Target, a PTS EIIB type-3 domain-containing protein from Lentilactobacillus: MKKVLLICENGISSHYLVKAAQPFIELYDAHIQLNATDIDHAASYSDKDVELVLVAPQATYHDEELHLFDEDTPVETIPDEIYGWGNGEKLVKLIMEKLSPVEAA

Starting antibody Fv, with its heavy chain (HC) and light chain (LC) each numbered sequentially: VH: QVQLVQSGAEVKKPGSSVKVSCKASGGNFSTDIINWVRQAPGQGLEWMGGINIMFDVTNYAQKFQGRVTITADKSTSTAYMELSSLRSEDTAVYYCARVILTDSGEGMVIDVWGQGTTVTVSS VL: QSVLTQPPSASGTPGQRVTISCSGSSSYVAYFQINWYQQLPGTAPKLLIYDNNKRASGVPDRFSGSKSGTSASLAISGLQSEDEADYYCAAWDFIIRGQVFGGGIKLTVL

The predicted pose of the binder on its target:
Amino acid sequence: MKKVLLICENGISSHYLVKAAQPFIELYDAHIQLNATDIDHAASYSDKDVELVLVAPQATYHDEELHLFDEDTPVETIPDEIYGWGNGEKLVKLIMEKLSPVEAA
Amino acid sequence: QVQLVQSGAEVKKPGSSVKVSCKASGGNFSTDIINWVRQAPGQGLEWMGGINIMFDVTNYAQKFQGRVTITADKSTSTAYMELSSLRSEDTAVYYCARVILTDSGEGMVIDVWGQGTTVTVSS
Amino acid sequence: QSVLTQPPSASGTPGQRVTISCSGSSSYVAYFQINWYQQLPGTAPKLLIYDNNKRASGVPDRFSGSKSGTSASLAISGLQSEDEADYYCAAWDFIIRGQVFGGGIKLTVL
Repeated sequence: MKKVLLICENGISSHYLVKAAQPFIELYDAHIQLNATDIDHAASYSDKDVELVLVAPQATYHDEELHLFDEDTPVETIPDEIYGWGNGEKLVKLIMEKLSPVEAA
Repeated sequence: QVQLVQSGAEVKKPGSSVKVSCKASGGNFSTDIINWVRQAPGQGLEWMGGINIMFDVTNYAQKFQGRVTITADKSTSTAYMELSSLRSEDTAVYYCARVILTDSGEGMVIDVWGQGTTVTVSS
Repeated sequence: QSVLTQPPSASGTPGQRVTISCSGSSSYVAYFQINWYQQLPGTAPKLLIYDNNKRASGVPDRFSGSKSGTSASLAISGLQSEDEADYYCAAWDFIIRGQVFGGGIKLTVL
């Protein structure tokens, strides 16, 4: 089970996006655990082996605010079209793409 | 208190287009989600699409894809719905509606409806 | 075709309790939050119930909502003549990323 954390300035919109993603996590057998938090509570996840951090598109975070995670942990901004309409399916596909092993080019 | 006031009734010929306006007041339009819902005479409510104004992103019901365009003008706090290639079966009352995330964070709901705009398509 | 299905009509007499039903056509409806709208003749719809069972501001407590699995109900106790209206169940459908409405039910108060 790969842990993915979604960070936003408030938790309400991102909680809905996490809810919208759950059926597609099941449908695609993605083996991910998706959680949402705001930046003030993100520290509670620093020891939970988070493998991918997603940030809301209107949120601005400095690298210093996100240094709570392993420096090798990817941090990605969620595209506006996914976040703005709660596209849980495309969110799960994005996560699966970012968590896929990358072949040496 | 948020209010949505729509433009007046329209009579249109088949093959033409109609553009209905929806002016918002009493809230923060720039962060609103505005949907458009129509109701043909004696029929139920039918979702057409909407716009998330904060991100300037739209989504349309498959039935209307290619015929409907939804836009917003932040400077006038006004949303628009344009329906092209009109047919007689497009005769309906067209509502704009504000969608919000509910206070539990569990769902989304229409909390404010416009008064409706009657569009009649006839030869 | 319809994600949410309602019977076309119901009736009751003043003072009676009536229950208006709404059925989901797929298992995904169990994940939806069901909202209810009232439409009085000649007017725009208005919100009655959101998140399955919560009353909107100003809605009398004789209106109540419930949901079990993919089925939802609106109950009206102490039925009054002004309750004669069309009632729609609805949800934000995260699959299509849009609103889905039941076909509406015309409630007649005899």

All structures and binding effects described here were predicted by computation, and none was measured in a laboratory.

The first variant made the change HC F55Y in CDR-H2, where Phe55 lay against target Pro57, Gln58, Asp80, Tyr83 and Gly84. Predicted binding was essentially unchanged, and the starting design remained the incumbent. Tyrosine touched the same residues, which suggests that the shared aromatic ring did the work and the added hydroxyl contributed little.

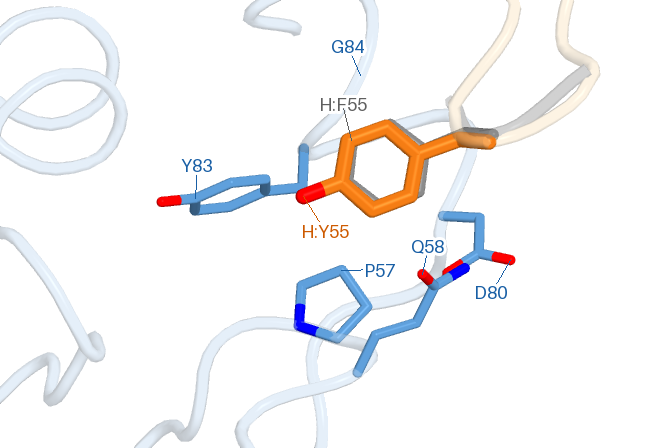
HC F55Y beside target Pro57, Gln58, Asp80, Tyr83 and Gly84, with the old side chain in gray, the new one in orange and target residues in blue. The close-ups each come from a single predicted structure, whose polar contacts are dashed; the description keeps to bonds found in a majority of the models.

HC N52P replaced a CDR-H2 asparagine that rested on target Gly84 and hydrogen-bonded to its backbone. The modelled interface deteriorated sharply, and the change was dropped. The variant could not be placed reliably on the target, so its contacts are unknown. Proline cannot donate a hydrogen bond and also restricts the backbone, so it may have both removed an anchor and distorted the loop.

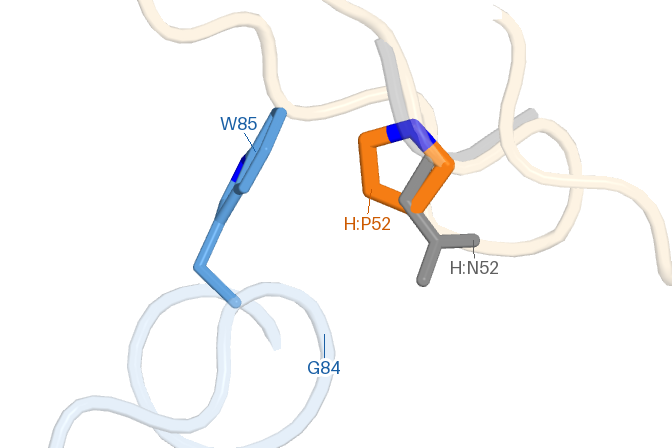
HC N52P with target Gly84 and Trp85.

In the same loop, HC V57R changed a valine that touched target Asp80, Glu81 and Trp85 and made a backbone hydrogen bond to that tryptophan. Predicted binding was greatly reduced, and valine stayed. No dependable binding geometry emerged. Although the nearby acidic residues might seem to invite an arginine, its long, charged side chain may not have fitted a site occupied by a compact, nonpolar one.

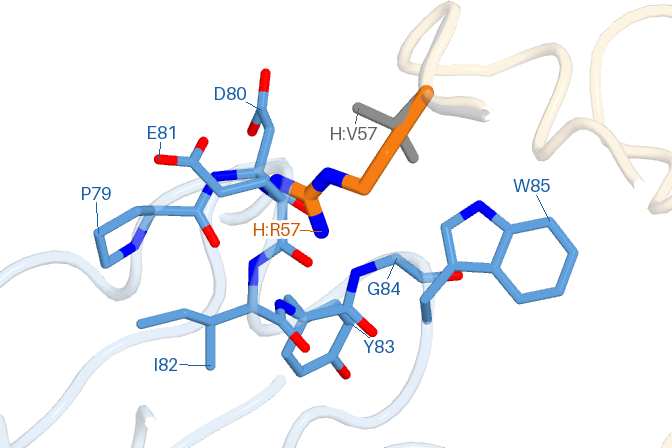
HC V57R, superimposed on the incumbent's pose, with the target stretch from Pro79 to Trp85.

HC G107R added a side chain in CDR-H3, at a glycine that only grazed target Tyr16. The result was a large reduction in predicted binding, so the incumbent was retained. Here too, the position of the antibody was uncertain. A glycine with little contact can still matter, and this one may have allowed a tight turn or a close approach that arginine could not.

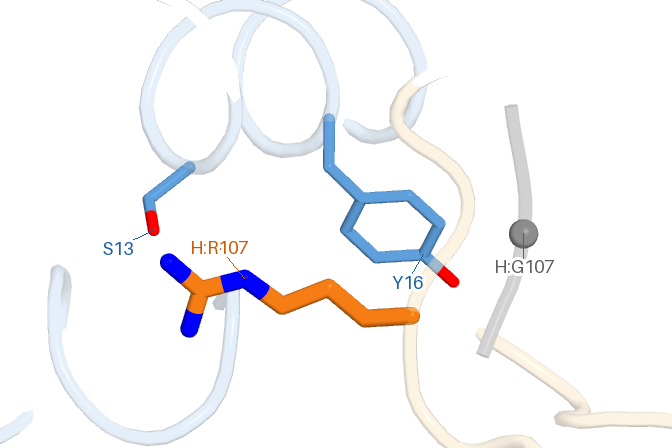
HC G107R, overlaid on the incumbent's pose, near target Ser13 and Tyr16.

Also in CDR-H3, HC L101I exchanged a leucine lying against target Ser13 and Tyr16 for its isomer. The modelled interface improved, and this variant became the incumbent. Ile101 kept both contacts and also reached target Ile12, although LC Trp92 stopped packing against target Tyr16. Moving the branch closer to the backbone probably gave a better fit to this helical surface while preserving size and hydrophobicity.

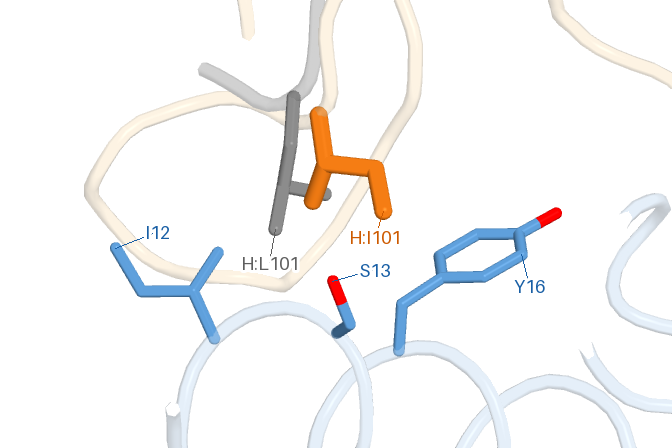
HC L101I with target Ile12, Ser13 and Tyr16.

On that background, LC R97N shortened a CDR-L3 residue that touched target Trp85 and Asn87. Predicted binding was improved, and the change was carried forward with HC L101I. LC Asn97 retained only the contact with target Asn87. Elsewhere, HC Ile33 came against target Trp85, while hydrogen bonds were lost between the HC Val57 backbone and target Trp85 and between LC Trp92 and target Tyr16. Removing a long, charged side chain may have let the antibody settle differently around the target tryptophan, though these mixed gains and losses do not clearly explain the result.

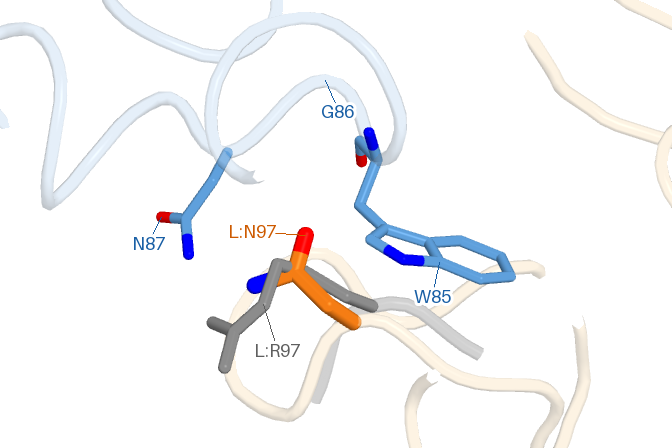
LC R97N beside target Trp85, Gly86 and Asn87.

HC F55Y was then made in the updated incumbent, where Phe55 still met target Pro57, Gln58, Asp80, Tyr83 and Gly84. The modelled interface held steady, and phenylalanine was kept. Tyrosine covered the same patch, again with no apparent partner for its hydroxyl.

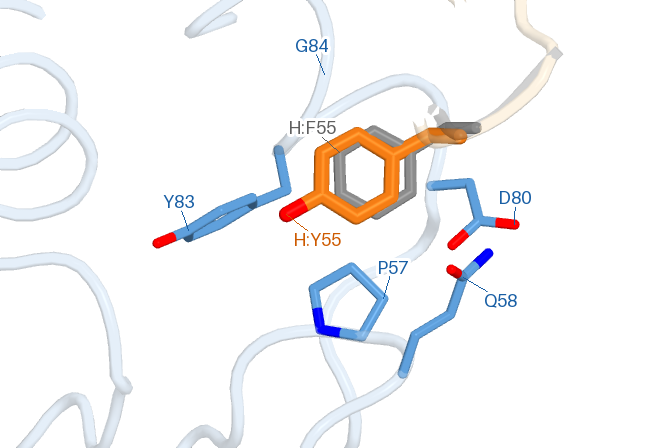
HC F55Y among target Pro57, Gln58, Asp80, Tyr83 and Gly84.

HC E106L put a hydrophobic residue in place of a CDR-H3 glutamate that leaned on target Lys19. This left predicted binding about the same, and the change was not adopted. The antibody shifted on the target, with Leu106 now against target Ala20 and Pro23. HC Met108 gained contact with target Trp85, and LC Tyr31 with target Phe24 and Leu27. In exchange, HC Phe55 lost target Asp80, and HC Ile101 lost target Ile12 and Ser13. The new hydrophobic contacts plausibly just offset those given up.

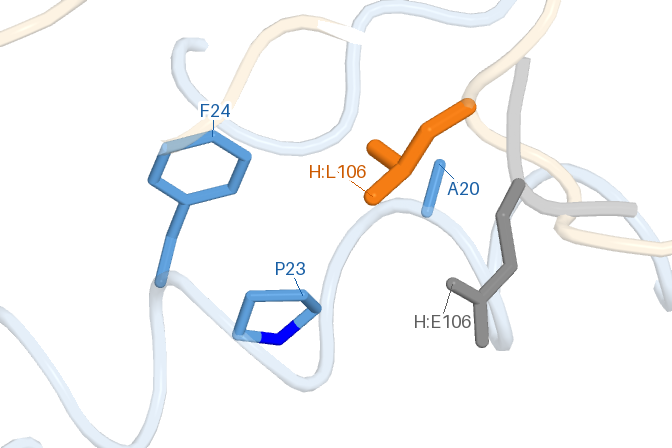
HC E106L with target Ala20, Pro23 and Phe24, the incumbent superimposed on the variant's pose.

In CDR-L3, LC F94I replaced a phenylalanine that sat against target Pro23 and Phe24. Predicted binding was improved, giving a new incumbent with HC L101I and LC F94I/R97N. Ile94 touched the same target residues, so the contacts alone do not account for the gain. A smaller, branched side chain may have fitted this part of the helix more comfortably than a broad, flat ring.

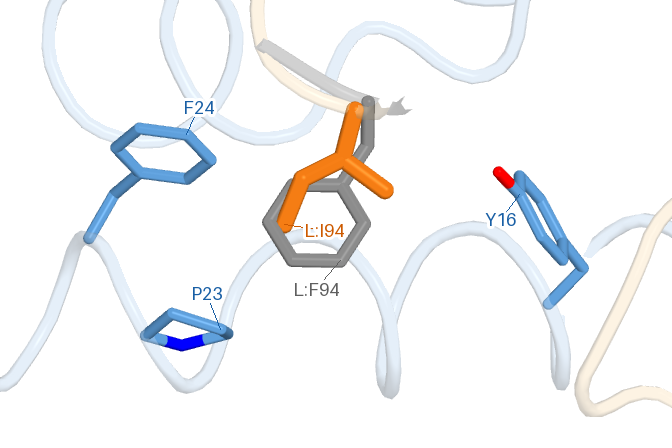
LC F94I near target Tyr16, Pro23 and Phe24.

The next variant applied HC F55Y to this background, with Phe55 contacting target Pro57, Gln58, Asp80, Tyr83 and Gly84 as before. There was no appreciable change in predicted binding, and the incumbent stood. Tyrosine once more reproduced the contacts. Across the backgrounds tested, the two rings appeared interchangeable.

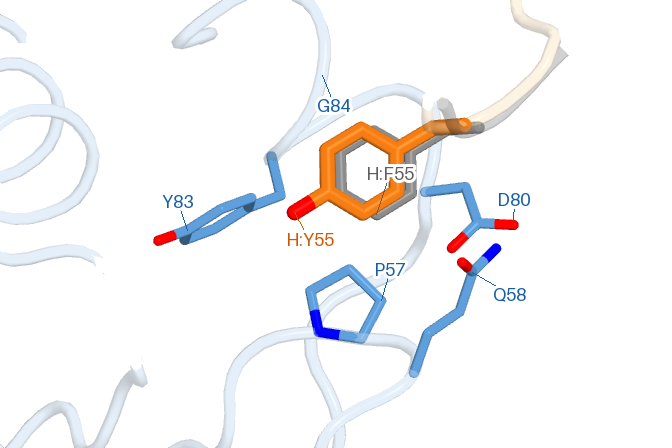
HC F55Y and the target patch of Pro57, Gln58, Asp80, Tyr83 and Gly84.

HC E106L was also repeated, now in an incumbent whose Glu106 both lay against target Lys19 and formed a salt bridge with it. The modelled interface neither improved nor deteriorated noticeably, so glutamate remained. Leucine gave up the salt bridge but stayed in touch with the lysine, and the backbone of HC Met54 gained a hydrogen bond to target Gln58. The charge pair therefore seemed replaceable, perhaps because surface salt bridges often return little more than it costs to strip water from their partners.

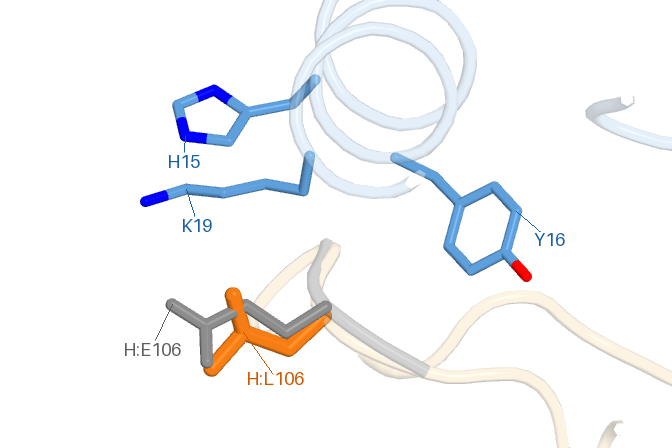
HC E106L with target His15, Tyr16 and Lys19.

HC I53V trimmed a CDR-H2 isoleucine that had no consistent contact with the target. Predicted binding was effectively unchanged, and the change was set aside. Valine did not engage the target either. Being similarly branched and nonpolar, it probably filled the same role within the loop.

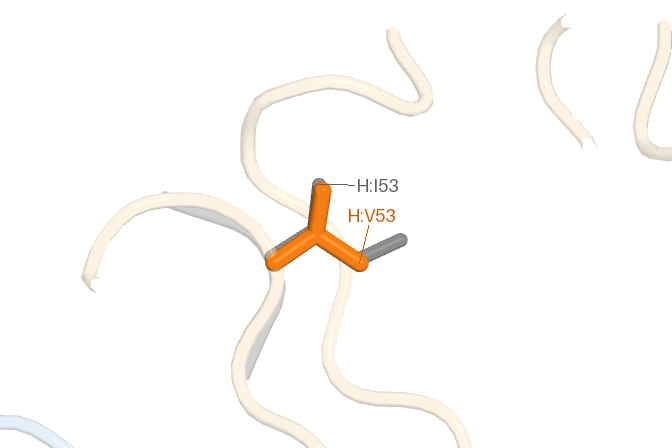
HC I53V, with no target residue near enough to be drawn.

HC V57F introduced an aromatic ring where valine met target Asp80, Glu81 and Trp85. The modelled interface deteriorated, and valine was retained. HC Phe57 touched target Glu81 and Trp85 but no longer Asp80. Together with the arginine variant, this suggests a limit on size or shape, since both a charged and a nonpolar larger residue fared worse than valine.

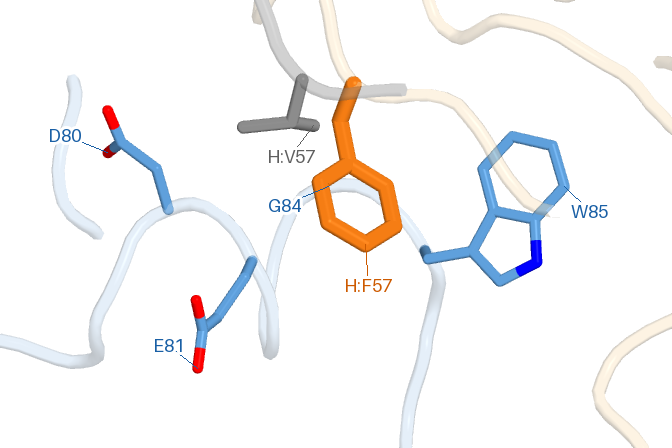
HC V57F beside target Asp80, Glu81, Gly84 and Trp85.

HC M54T placed a small polar residue at a CDR-H2 methionine that only brushed target Gln58. Predicted binding stayed roughly level, leaving the incumbent in place. Threonine made similarly marginal contact, so this side chain probably contributed little to the interface in either form.

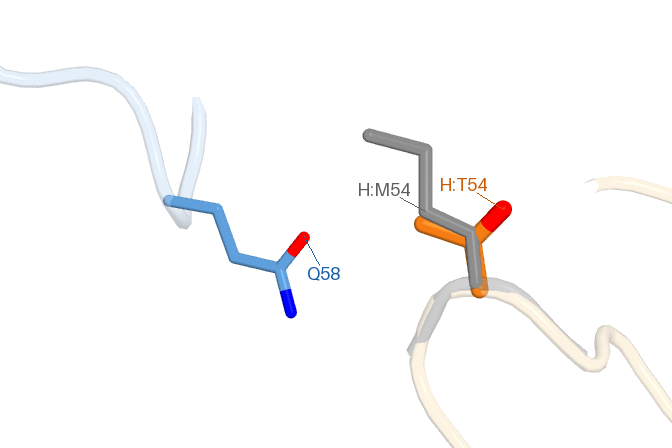
HC M54T with target Gln58.

LC I94P changed the CDR-L3 isoleucine that rested on target Pro23 and Phe24. Predicted binding was reduced, and isoleucine was kept. LC Pro94 still met target Phe24 but lost target Pro23. Proline's ring folds back onto its own backbone, so it probably lacked the reach to cover both and may also have altered the loop. Of the residues tried here, isoleucine seemed to offer enough reach without the bulk of phenylalanine.

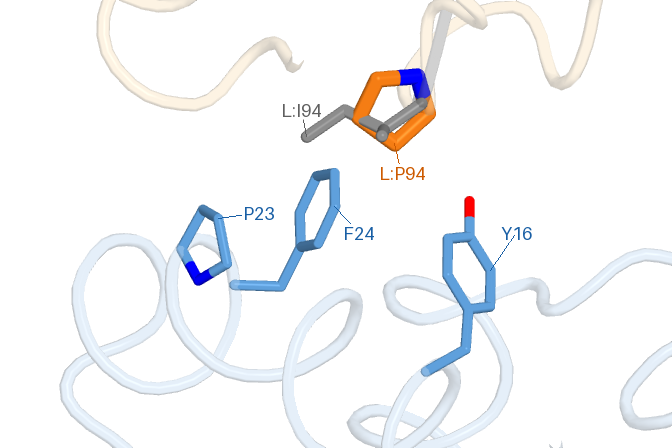
LC I94P with target Tyr16, Pro23 and Phe24.

HC T58I replaced a CDR-H2 threonine that made only glancing contact with target Trp85. The modelled interface was much the same, and the change was not carried forward. Isoleucine likewise only skimmed the tryptophan, so its extra hydrophobic surface was probably not positioned to be buried against the target.

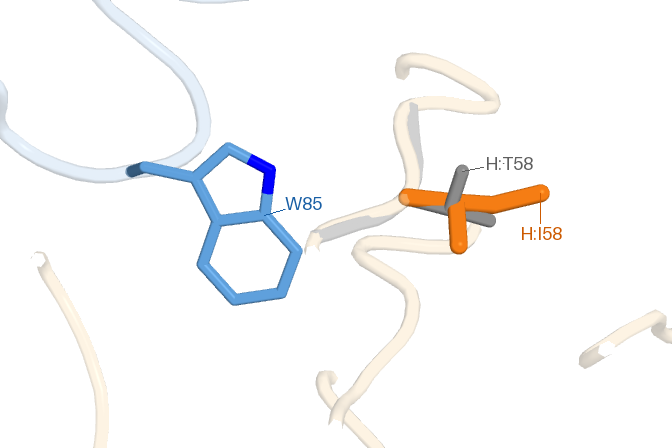
HC T58I next to target Trp85.

The best design overall carried HC L101I and LC F94I/R97N. Its predicted binding was greatly improved over the start, and its interface was modelled with confidence.

Final Fv: VH: QVQLVQSGAEVKKPGSSVKVSCKASGGNFSTDIINWVRQAPGQGLEWMGGINIMFDVTNYAQKFQGRVTITADKSTSTAYMELSSLRSEDTAVYYCARVIITDSGEGMVIDVWGQGTTVTVSS VL: QSVLTQPPSASGTPGQRVTISCSGSSSYVAYFQINWYQQLPGTAPKLLIYDNNKRASGVPDRFSGSKSGTSASLAISGLQSEDEADYYCAAWDIIINGQVFGGGIKLTVL

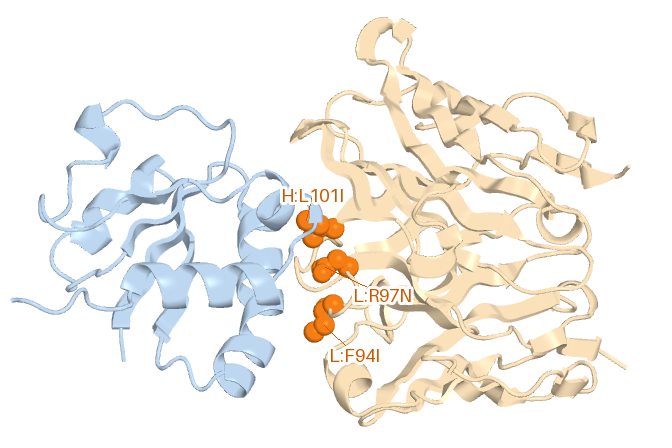
The whole final complex, with the target in pale blue, the antibody in pale orange, and the side chains from HC L101I and LC F94I/R97N as orange spheres.

The predictions favored a binder that covered two regions of this target. In the first, running from target Asp80 to Asn87, Trp85 was surrounded by HC Ile33, Asn52, Val57 and Asn59 and by LC Trp92. The preferred residues here were an asparagine at HC 52 to hydrogen-bond with the target Gly84 backbone, either phenylalanine or tyrosine at HC 55, a compact valine at HC 57, and asparagine rather than arginine at LC 97. The second region, the helical surface from target Ile12 to Phe24, favored branched hydrophobic side chains: isoleucine at HC 101 against target Ile12, Ser13 and Tyr16, and at LC 94 against target Pro23 and Phe24. HC Met108 and a backbone hydrogen bond from HC Gly105 also engaged target Tyr16, while LC Tyr31 and Ile95 met target Pro23 and Phe24, respectively.

The changes tried at HC 53, 54 and 58 made little difference to predicted binding, as did trading the salt bridge at HC 106 for a leucine contact. The predictions argued for avoiding proline at HC 52 and LC 94, bulky side chains at HC 57, and arginine in place of HC Gly107.